Substitutions in an Antibody Against a Phosphopantetheine Attachment Site

The surface covered by the antibody brought together three parts of a Fontibacillus phosphopantetheine attachment site: the amino terminus, an acidic helix end with the loop following it, and a stretch near the carboxyl terminus. Every structure and every effect on binding described here was computed, and none was measured.

Target sequence: MSDINKFMSILKIIMETESINFLLDNPEVDLREHGLTSIKFIQLSTLIEEAYGIVFSDLDLLFDSFCSVSKIMTMLSKYEVILN

Starting antibody variable domains: VH: QVQLQQSDAELVKPGASVKISCKASGYTFTSYYMHWVKQKPEQGLEWIGYIAPADGRTKYNEKFKGKATLTADKSSSTAYMQLNSLTSEDSAVYFCKMYTYNYWGQGTTLTVSS VL: DIVMTQSQKFMSTSLGNRVSVTCKASQNVLNYVAWFQQKPGQSPKTLIYSASYRASGVPDRFTGSGSGTDFTLTINNVQSEDLAEYFCQQDLSLSLTFGGGTKLEIK

The predicted pose of the binder on its target:
Amino acid sequence: MSDINKFMSILKIIMETESINFLLDNPEVDLREHGLTSIKFIQLSTLIEEAYGIVFSDLDLLFDSFCSVSKIMTMLSKYEVILN
Amino acid sequence: QVQLQQSDAELVKPGASVKISCKASGYTFTSYYMHWVKQKPEQGLEWIGYIAPADGRTKYNEKFKGKATLTADKSSSTAYMQLNSLTSEDSAVYFCKMYTYNYWGQGTTLTVSS
Amino acid sequence: DIVMTQSQKFMSTSLGNRVSVTCKASQNVLNYVAWFQQKPGQSPKTLIYSASYRASGVPDRFTGSGSGTDFTLTINNVQSEDLAEYFCQQDLSLSLTFGGGTKLEIK
């Protein structure tokens, strides 16, 4: 089980906002409609890997798998990273 | 069950090199960073660096750049640390450590003696 | 680098007592602190992660607390098997740093 604070910091950086509570409170919201581009997706996945010491496989590293908070949390749980 | 099995203790002369191994089992080796840590008798623990086994990315503590080289062999699920130009200051117990599960290898004692 | 300081290098106590081991970070590390137990001749064992979460199989008498720069490992009802060295680690950065350790002696 891992602390959510690293993830919150990453999300603020990637979404270019200090105001991410809406996205956390609404985890199914499509981040692509809130400014997540394919370039930002690569940056997001890299920052997550570095924060939690994991490496996503090529099969898992898909934009559609990271386009909502709920999908990111599901992906992290596959790597035994459970956010609180 | 996660297990990190390290190679046996080493007794070496100053100036030599040594390569310590850490064989992982019980999890997907390529999905997680592997860390290395030095512990001298009656002293604290020092982080040496990490390796991402999937692609070989490394990060080193500045103190250990040029001293330690981290590698991994995906086919054998084994991480390696090579220590070069050994001196008595390198005498220590060395651990591999998996950050995500906080598992530690059993340690490998290195004694550098003239 | 983030320096982790354990000012108590040695502590002595009796069975059944409560002891507190402290750890201070040189900068705010939020709750990214782990505690390890190391018995003589053994590798470290994880007790606490994320400041306050017990690792699997760790007895309830071990509790972690704190955030920011000041962290505490508390051992309630000390048992004879708690004879060990205890050290903290920050993992806000994966350039890990460790406290110097606190050796606990049981009278």

Residues marked HC or LC belong to the heavy or light chain, each numbered sequentially, and unmarked residues belong to the target. Each design was built on the best one so far, the incumbent, and compared with it.

In terms of predicted binding, the first design, HC Y32D, was a large step backward. HC Tyr32, in CDR-H1, had rested against Ile54 and Tyr79 and hydrogen-bonded to the Tyr79 backbone. With aspartate, no reliable binding arrangement emerged. A short, charged side chain was probably a poor replacement for a ring on this largely nonpolar patch.

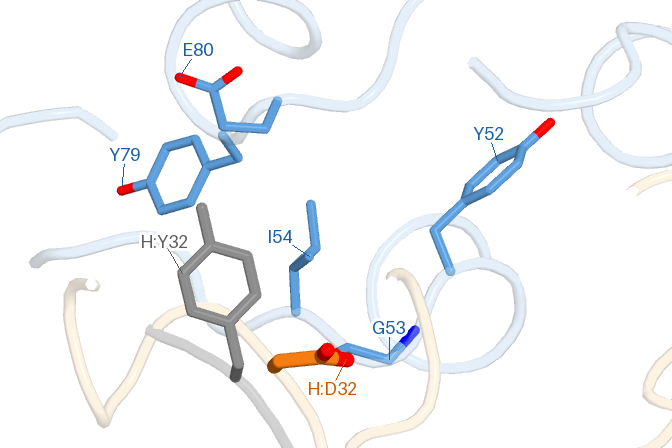
HC Y32D overlaid on the earlier pose near Ile54 and Tyr79, with the old side chain gray, the new one orange and target residues blue. Throughout, dashed lines are the polar contacts of just the one model drawn; a bond that most other predictions lack is treated as absent in the text.

With HC Y32P + HC A52S + LC Y49R, predicted binding fell steeply. HC Ala52 had only grazed Val55, and the framework residue LC Tyr49 had lain against Met1. The variant could not be placed with confidence. Removal of the HC Tyr32 ring was a plausible cause, although the three effects could not be separated.

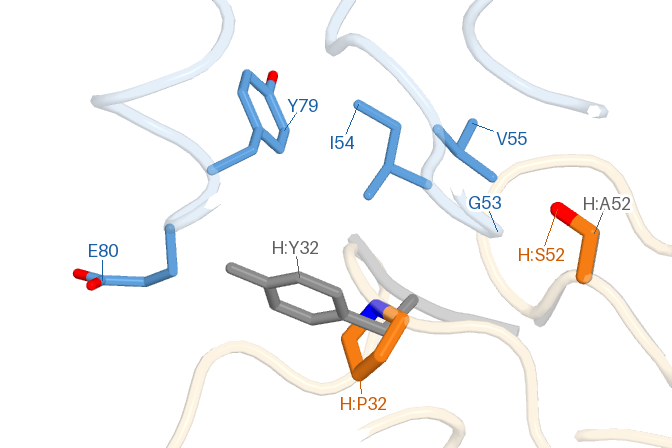
HC Y32P + HC A52S overlaid on the earlier pose near Ile54, Val55 and Tyr79.

When HC Y33F + HC T100N was modeled, the complex was stabilized. Phenylalanine kept the tyrosine's backbone hydrogen bond to Gly53 and its packing on Gly53 and Val55, and also reached Glu50, so the hydroxyl appeared dispensable. In CDR-H3, asparagine bonded to the Tyr52 backbone as threonine had, while neighboring HC Tyr101 gained a hydrogen bond to Glu80. Neither substitution could be credited alone, and both entered the new incumbent.

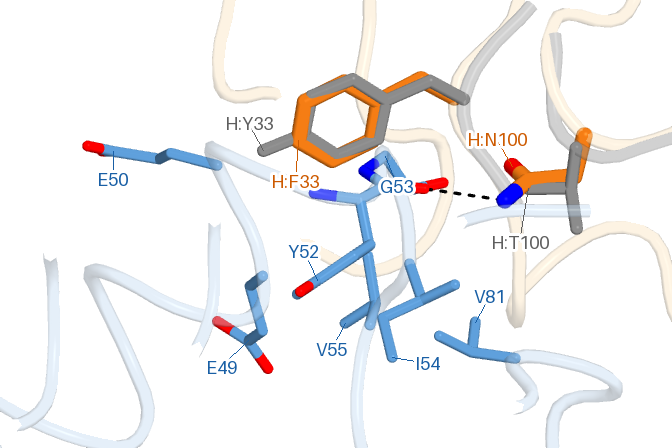
HC Y33F + HC T100N beside Glu50, Tyr52, Gly53 and Val55.

LC N31S was a predicted improvement and was also carried forward. The asparagine in CDR-L1 had made only glancing contact with Asp3 and Asn5, whereas serine sat against Asp3 and hydrogen-bonded to it. A short hydroxyl side chain apparently suited this acidic neighbor.

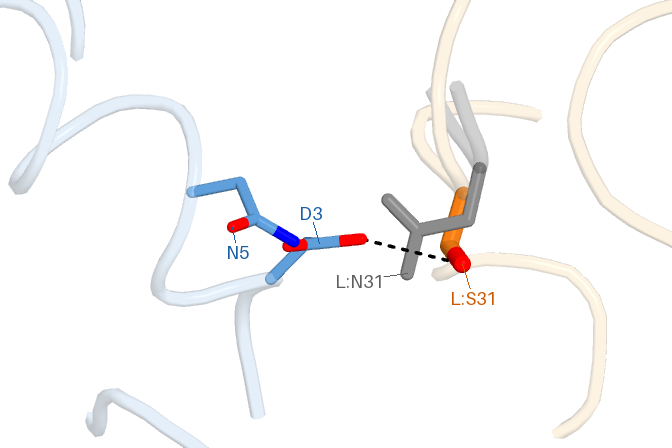
LC N31S beside Asp3 and Asn5.

For HC Y32M, computed binding dropped sharply, and no dependable pose was found. Methionine is hydrophobic, but it lacks the flat ring and hydroxyl with which tyrosine had engaged Ile54 and Tyr79. Together with the earlier variants, this suggested that the site required more than nonpolar bulk.

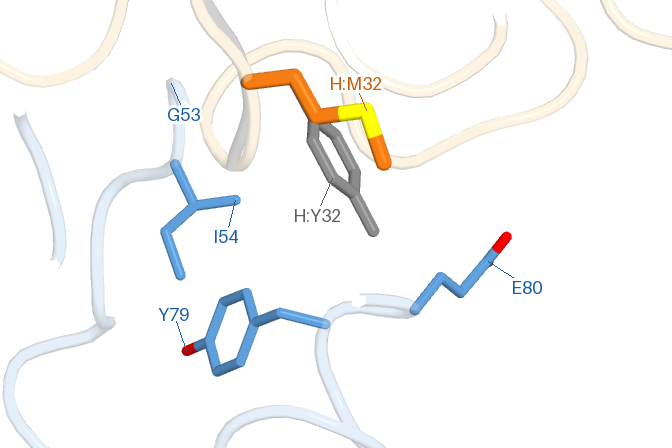
HC Y32M beside Ile54 and Tyr79.

Modeling HC R57Y + LC L92D greatly destabilized the complex. HC Arg57, in CDR-H2, had formed salt bridges with Glu49 and Glu50, and LC Leu92, in CDR-L3, had bonded to Lys6 through its backbone. The new contacts were uncertain because the antibody found no convincing position. Removing a positive charge and adding a negative one could each have been costly against this acidic region.

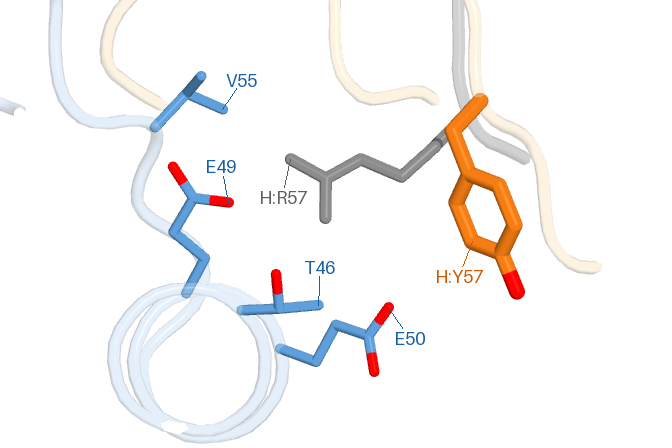
HC R57Y overlaid on the earlier pose near Glu49 and Glu50.

In predicted binding, LC Y32N was an advance, and it became the incumbent. The tyrosine in CDR-L1 had packed against Asp3 and Lys6 and bonded to the Asp3 backbone, while asparagine only brushed those two residues. The contacts did not explain the gain.

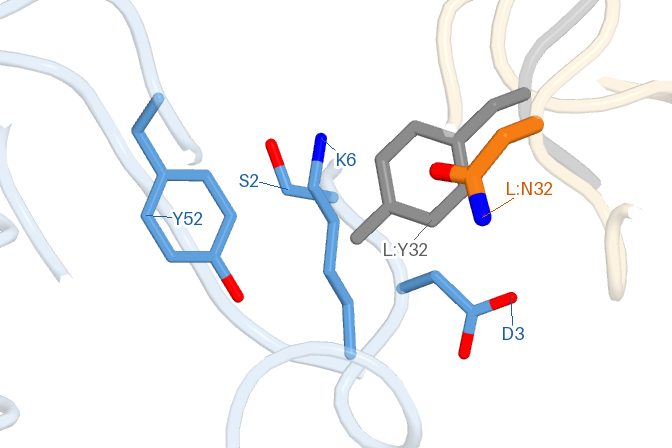
LC Y32N beside Asp3 and Lys6.

With HC Y99A, predicted binding went down markedly. The CDR-H3 tyrosine had packed against Tyr52, but alanine touched Gly53 instead, and HC Asn100 lost its bond to the Tyr52 backbone. HC Phe33 gained contact with Ile54, evidently too little to compensate. The ring may have both covered Tyr52 and held the loop in position.

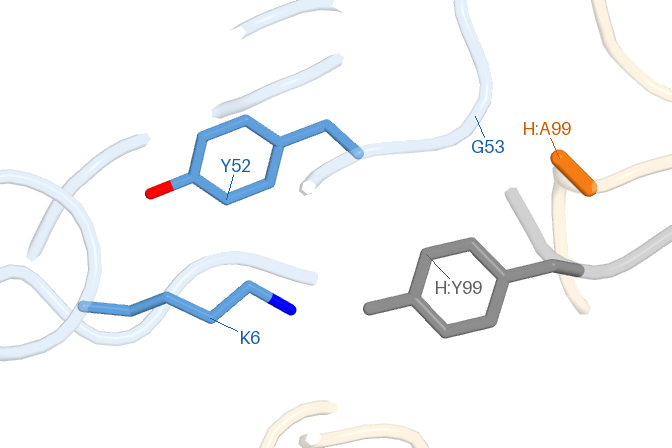
HC Y99A beside Tyr52 and Gly53.

When LC S31R was modeled, the stability of the complex was essentially unaffected. Arginine kept the backbone bond to Asp3, replaced serine's side-chain bond with a salt bridge, and reached the Asn84 backbone. LC Asn32 and LC Tyr49 gained hydrogen bonds as well, but HC Arg57 lost its bridge to Glu50. Gains and losses may have canceled, and the incumbent kept its serine.

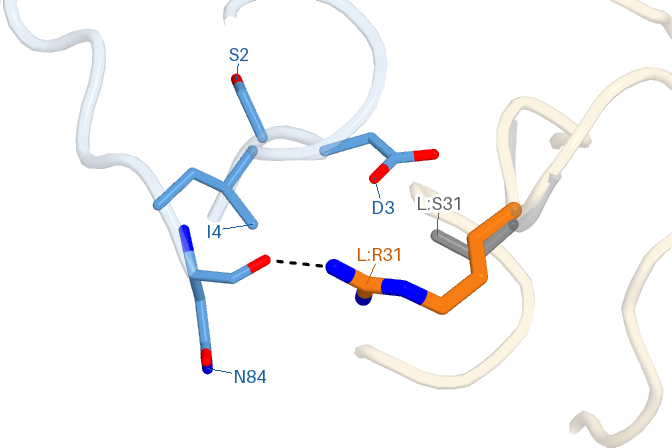
LC S31R beside Asp3 and Asn84.

HC Y32D + HC Y101Q fell far behind the incumbent in predicted binding and yielded no trustworthy pose. It removed the ring on Ile54 and Tyr79 along with the tyrosine that lay against Glu80 and bonded to it. Since HC Y32D had been so damaging alone, this design revealed little about the glutamine.

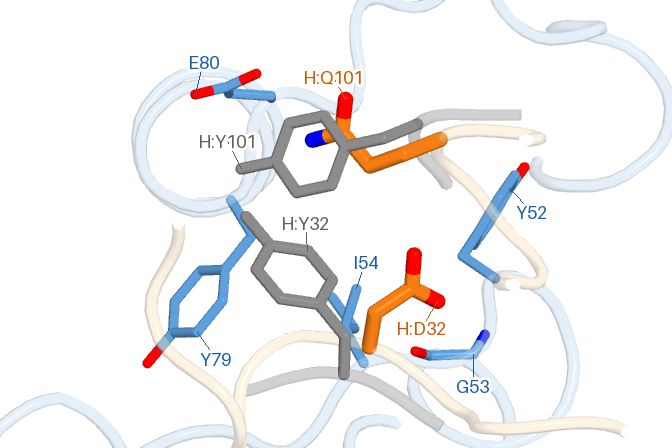
HC Y32D + HC Y101Q overlaid on the earlier pose near Ile54, Tyr79 and Glu80.

For HC F33V + HC N100L, computed binding declined steeply. Valine preserved the contacts with Gly53, including the backbone bond, but no longer reached Glu50 or Val55. Leucine leaned on Glu80 in place of asparagine's bond to the Tyr52 backbone. LC Leu94 gained contact with Glu50, but HC Ala54 left Val55 and HC Arg57 lost both salt bridges. The pair seemed to loosen the heavy chain's hold beyond the substituted positions.

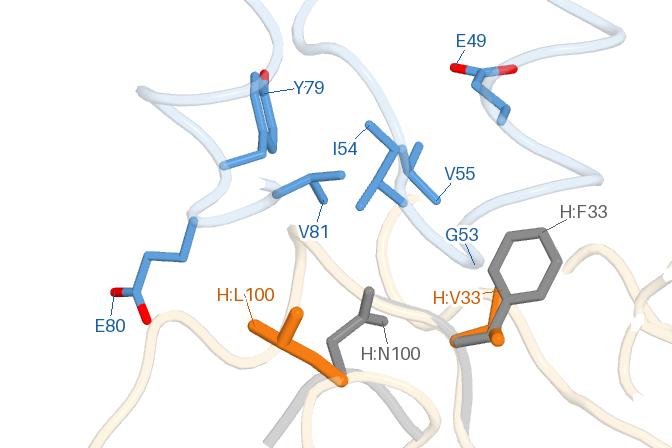
HC F33V + HC N100L beside Gly53, Val55 and Glu80.

When HC Y99H + LC S31N + LC L94S was modeled, the complex became more stable. Histidine kept a ring against Tyr52 and also touched Gly53. The restored asparagine bonded to the backbones of Met1 and Asp3. In CDR-L3, a leucine resting on Ala51 gave way to a serine that packed against Glu50 and bonded to its backbone.

Nearby, HC Tyr50 gained a hydrogen bond to Glu50 and HC Phe33 reached Ile54, although HC Arg57 lost its Glu50 bridge and contacts from HC Ala54 and LC Tyr49 lapsed. The added polar bonds may have outweighed these losses, but no single substitution could be credited. All three passed into the new incumbent.

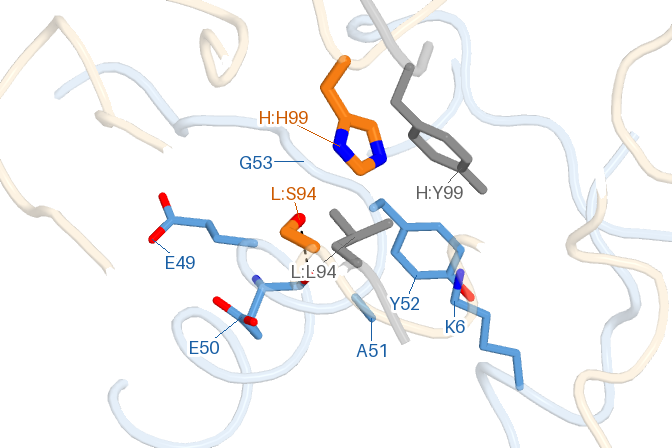
LC L94S + HC Y99H beside Glu50, Ala51, Tyr52 and Gly53.

In terms of predicted binding, LC L92D alone was a major setback. Leucine's backbone bond to Lys6 disappeared, and aspartate made no lasting contact. The antibody shifted, separating HC Tyr50 from Glu50 and breaking the bond from HC Tyr32 to Tyr79. Although aspartate might seem a natural partner for lysine, its charge may have been unwelcome beside LC Asp91. This substitution could also have accounted for the earlier loss when it was paired with HC R57Y.

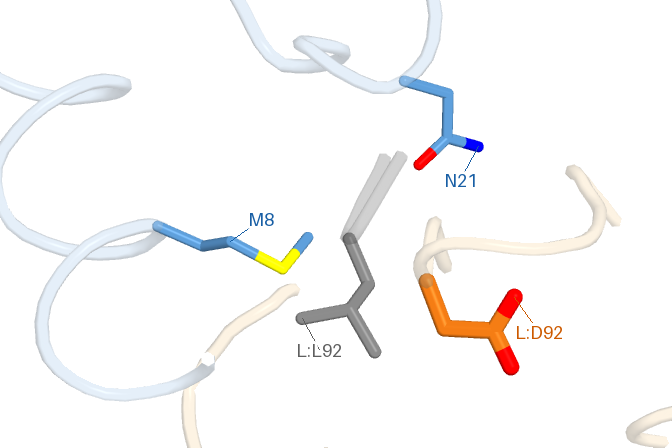
LC L92D with Met8 and Asn21, the earlier antibody overlaid on the new pose.

With LC Y53K + LC L92F, predicted binding stayed put, and the incumbent was retained. In CDR-L2, lysine lay against Met1 as tyrosine had. Phenylalanine kept the backbone bond to Lys6 and added packing against it. LC position 92 thus appeared to accept another large nonpolar residue, at least in this pairing.

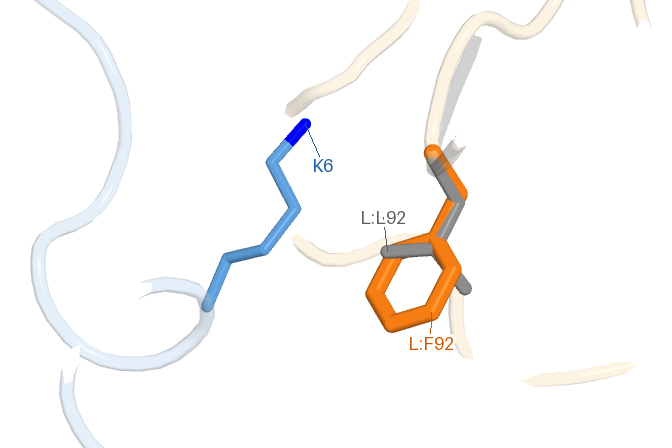
LC L92F beside Lys6.

HC R57E strongly destabilized the modeled complex. The salt bridge to Glu49 vanished, and glutamate found no stable partner, as would be expected from repulsion between like charges. The effect reached the light chain, where LC Leu30 and LC Asn31 lost contacts at the amino terminus, although LC Tyr49 regained Met1.

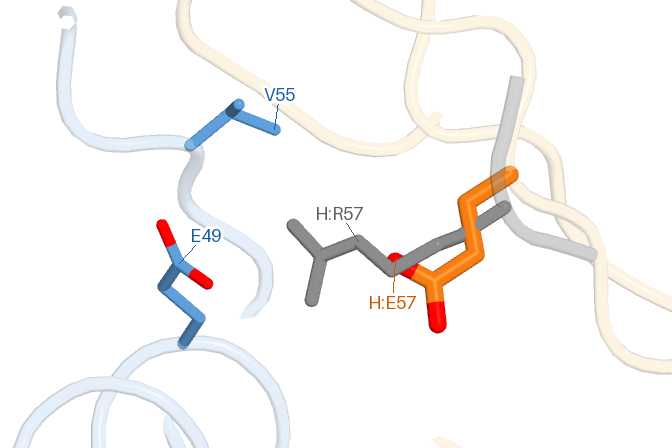
HC R57E beside Glu49 and Val55.

HC H99N + LC N32R was predicted to bind far more weakly than the incumbent. Asparagine lost histidine's contacts with Tyr52 and Gly53. In the light chain, arginine formed a salt bridge with Asp3 but brought its positive charge close to Lys6, to which LC Asn32 had by then been hydrogen-bonded. LC Leu30 also lost contact with Asp3. The missing ring, the charge repulsion or both could have been responsible.

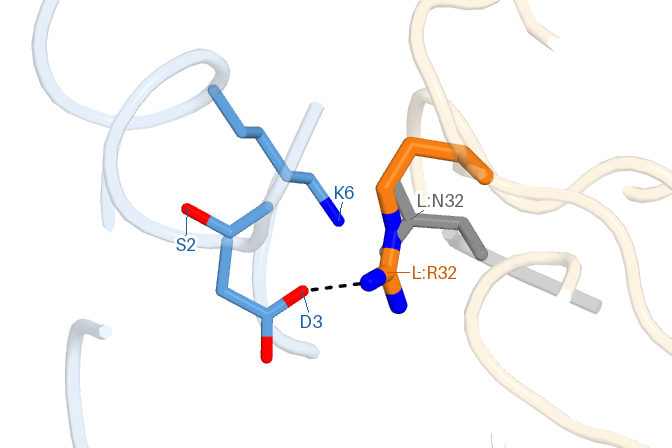
LC N32R beside Asp3 and Lys6.

The best design overall therefore carried HC Y33F + HC Y99H + HC T100N + LC Y32N + LC L94S, with LC position 31 returned to its original asparagine. Its interface was modeled with confidence, and its predicted binding was far better than that of the starting antibody.

Final sequence: VH: QVQLQQSDAELVKPGASVKISCKASGYTFTSYFMHWVKQKPEQGLEWIGYIAPADGRTKYNEKFKGKATLTADKSSSTAYMQLNSLTSEDSAVYFCKMHNYNYWGQGTTLTVSS VL: DIVMTQSQKFMSTSLGNRVSVTCKASQNVLNNVAWFQQKPGQSPKTLIYSASYRASGVPDRFTGSGSGTDFTLTINNVQSEDLAEYFCQQDLSSSLTFGGGTKLEIK

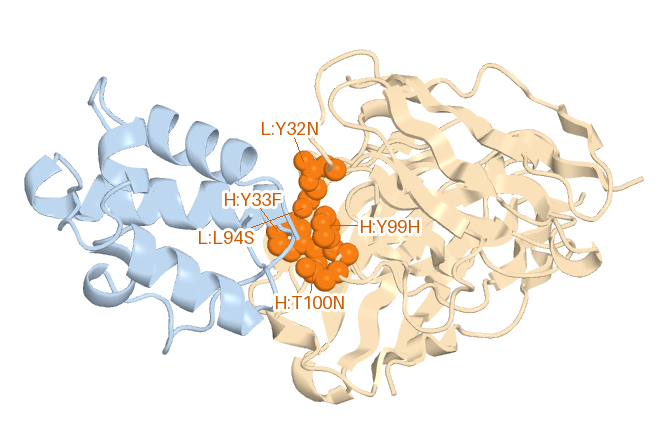
The whole final complex, with the target pale blue, the antibody pale orange and side chains that differ from the start as orange spheres.

For this target, the predictions favored rings around the segment from Tyr52 to Val55: tyrosine at HC 32 against Ile54 and the Tyr79 backbone, phenylalanine at HC 33 along the loop, and histidine or tyrosine at HC 99 against Tyr52. The acidic residues were best met by positive charges and hydrogen-bond donors, with HC Arg57 at Glu49, HC Tyr50, HC Lys59 and LC Ser94 at Glu50, and HC Tyr101 at Glu80. At the amino terminus, where Asp3 and Lys6 placed opposite charges close together, small neutral polar residues served well at LC 31 and 32, alongside a large nonpolar residue at LC 92.

The clearest things to avoid, according to the predictions, were replacing HC Tyr32, removing the ring at HC 99, and placing an acid at HC 57 or LC 92. Valine at HC 33, leucine at HC 100 and arginine at LC 32 were also suspect, although each was seen only in combination.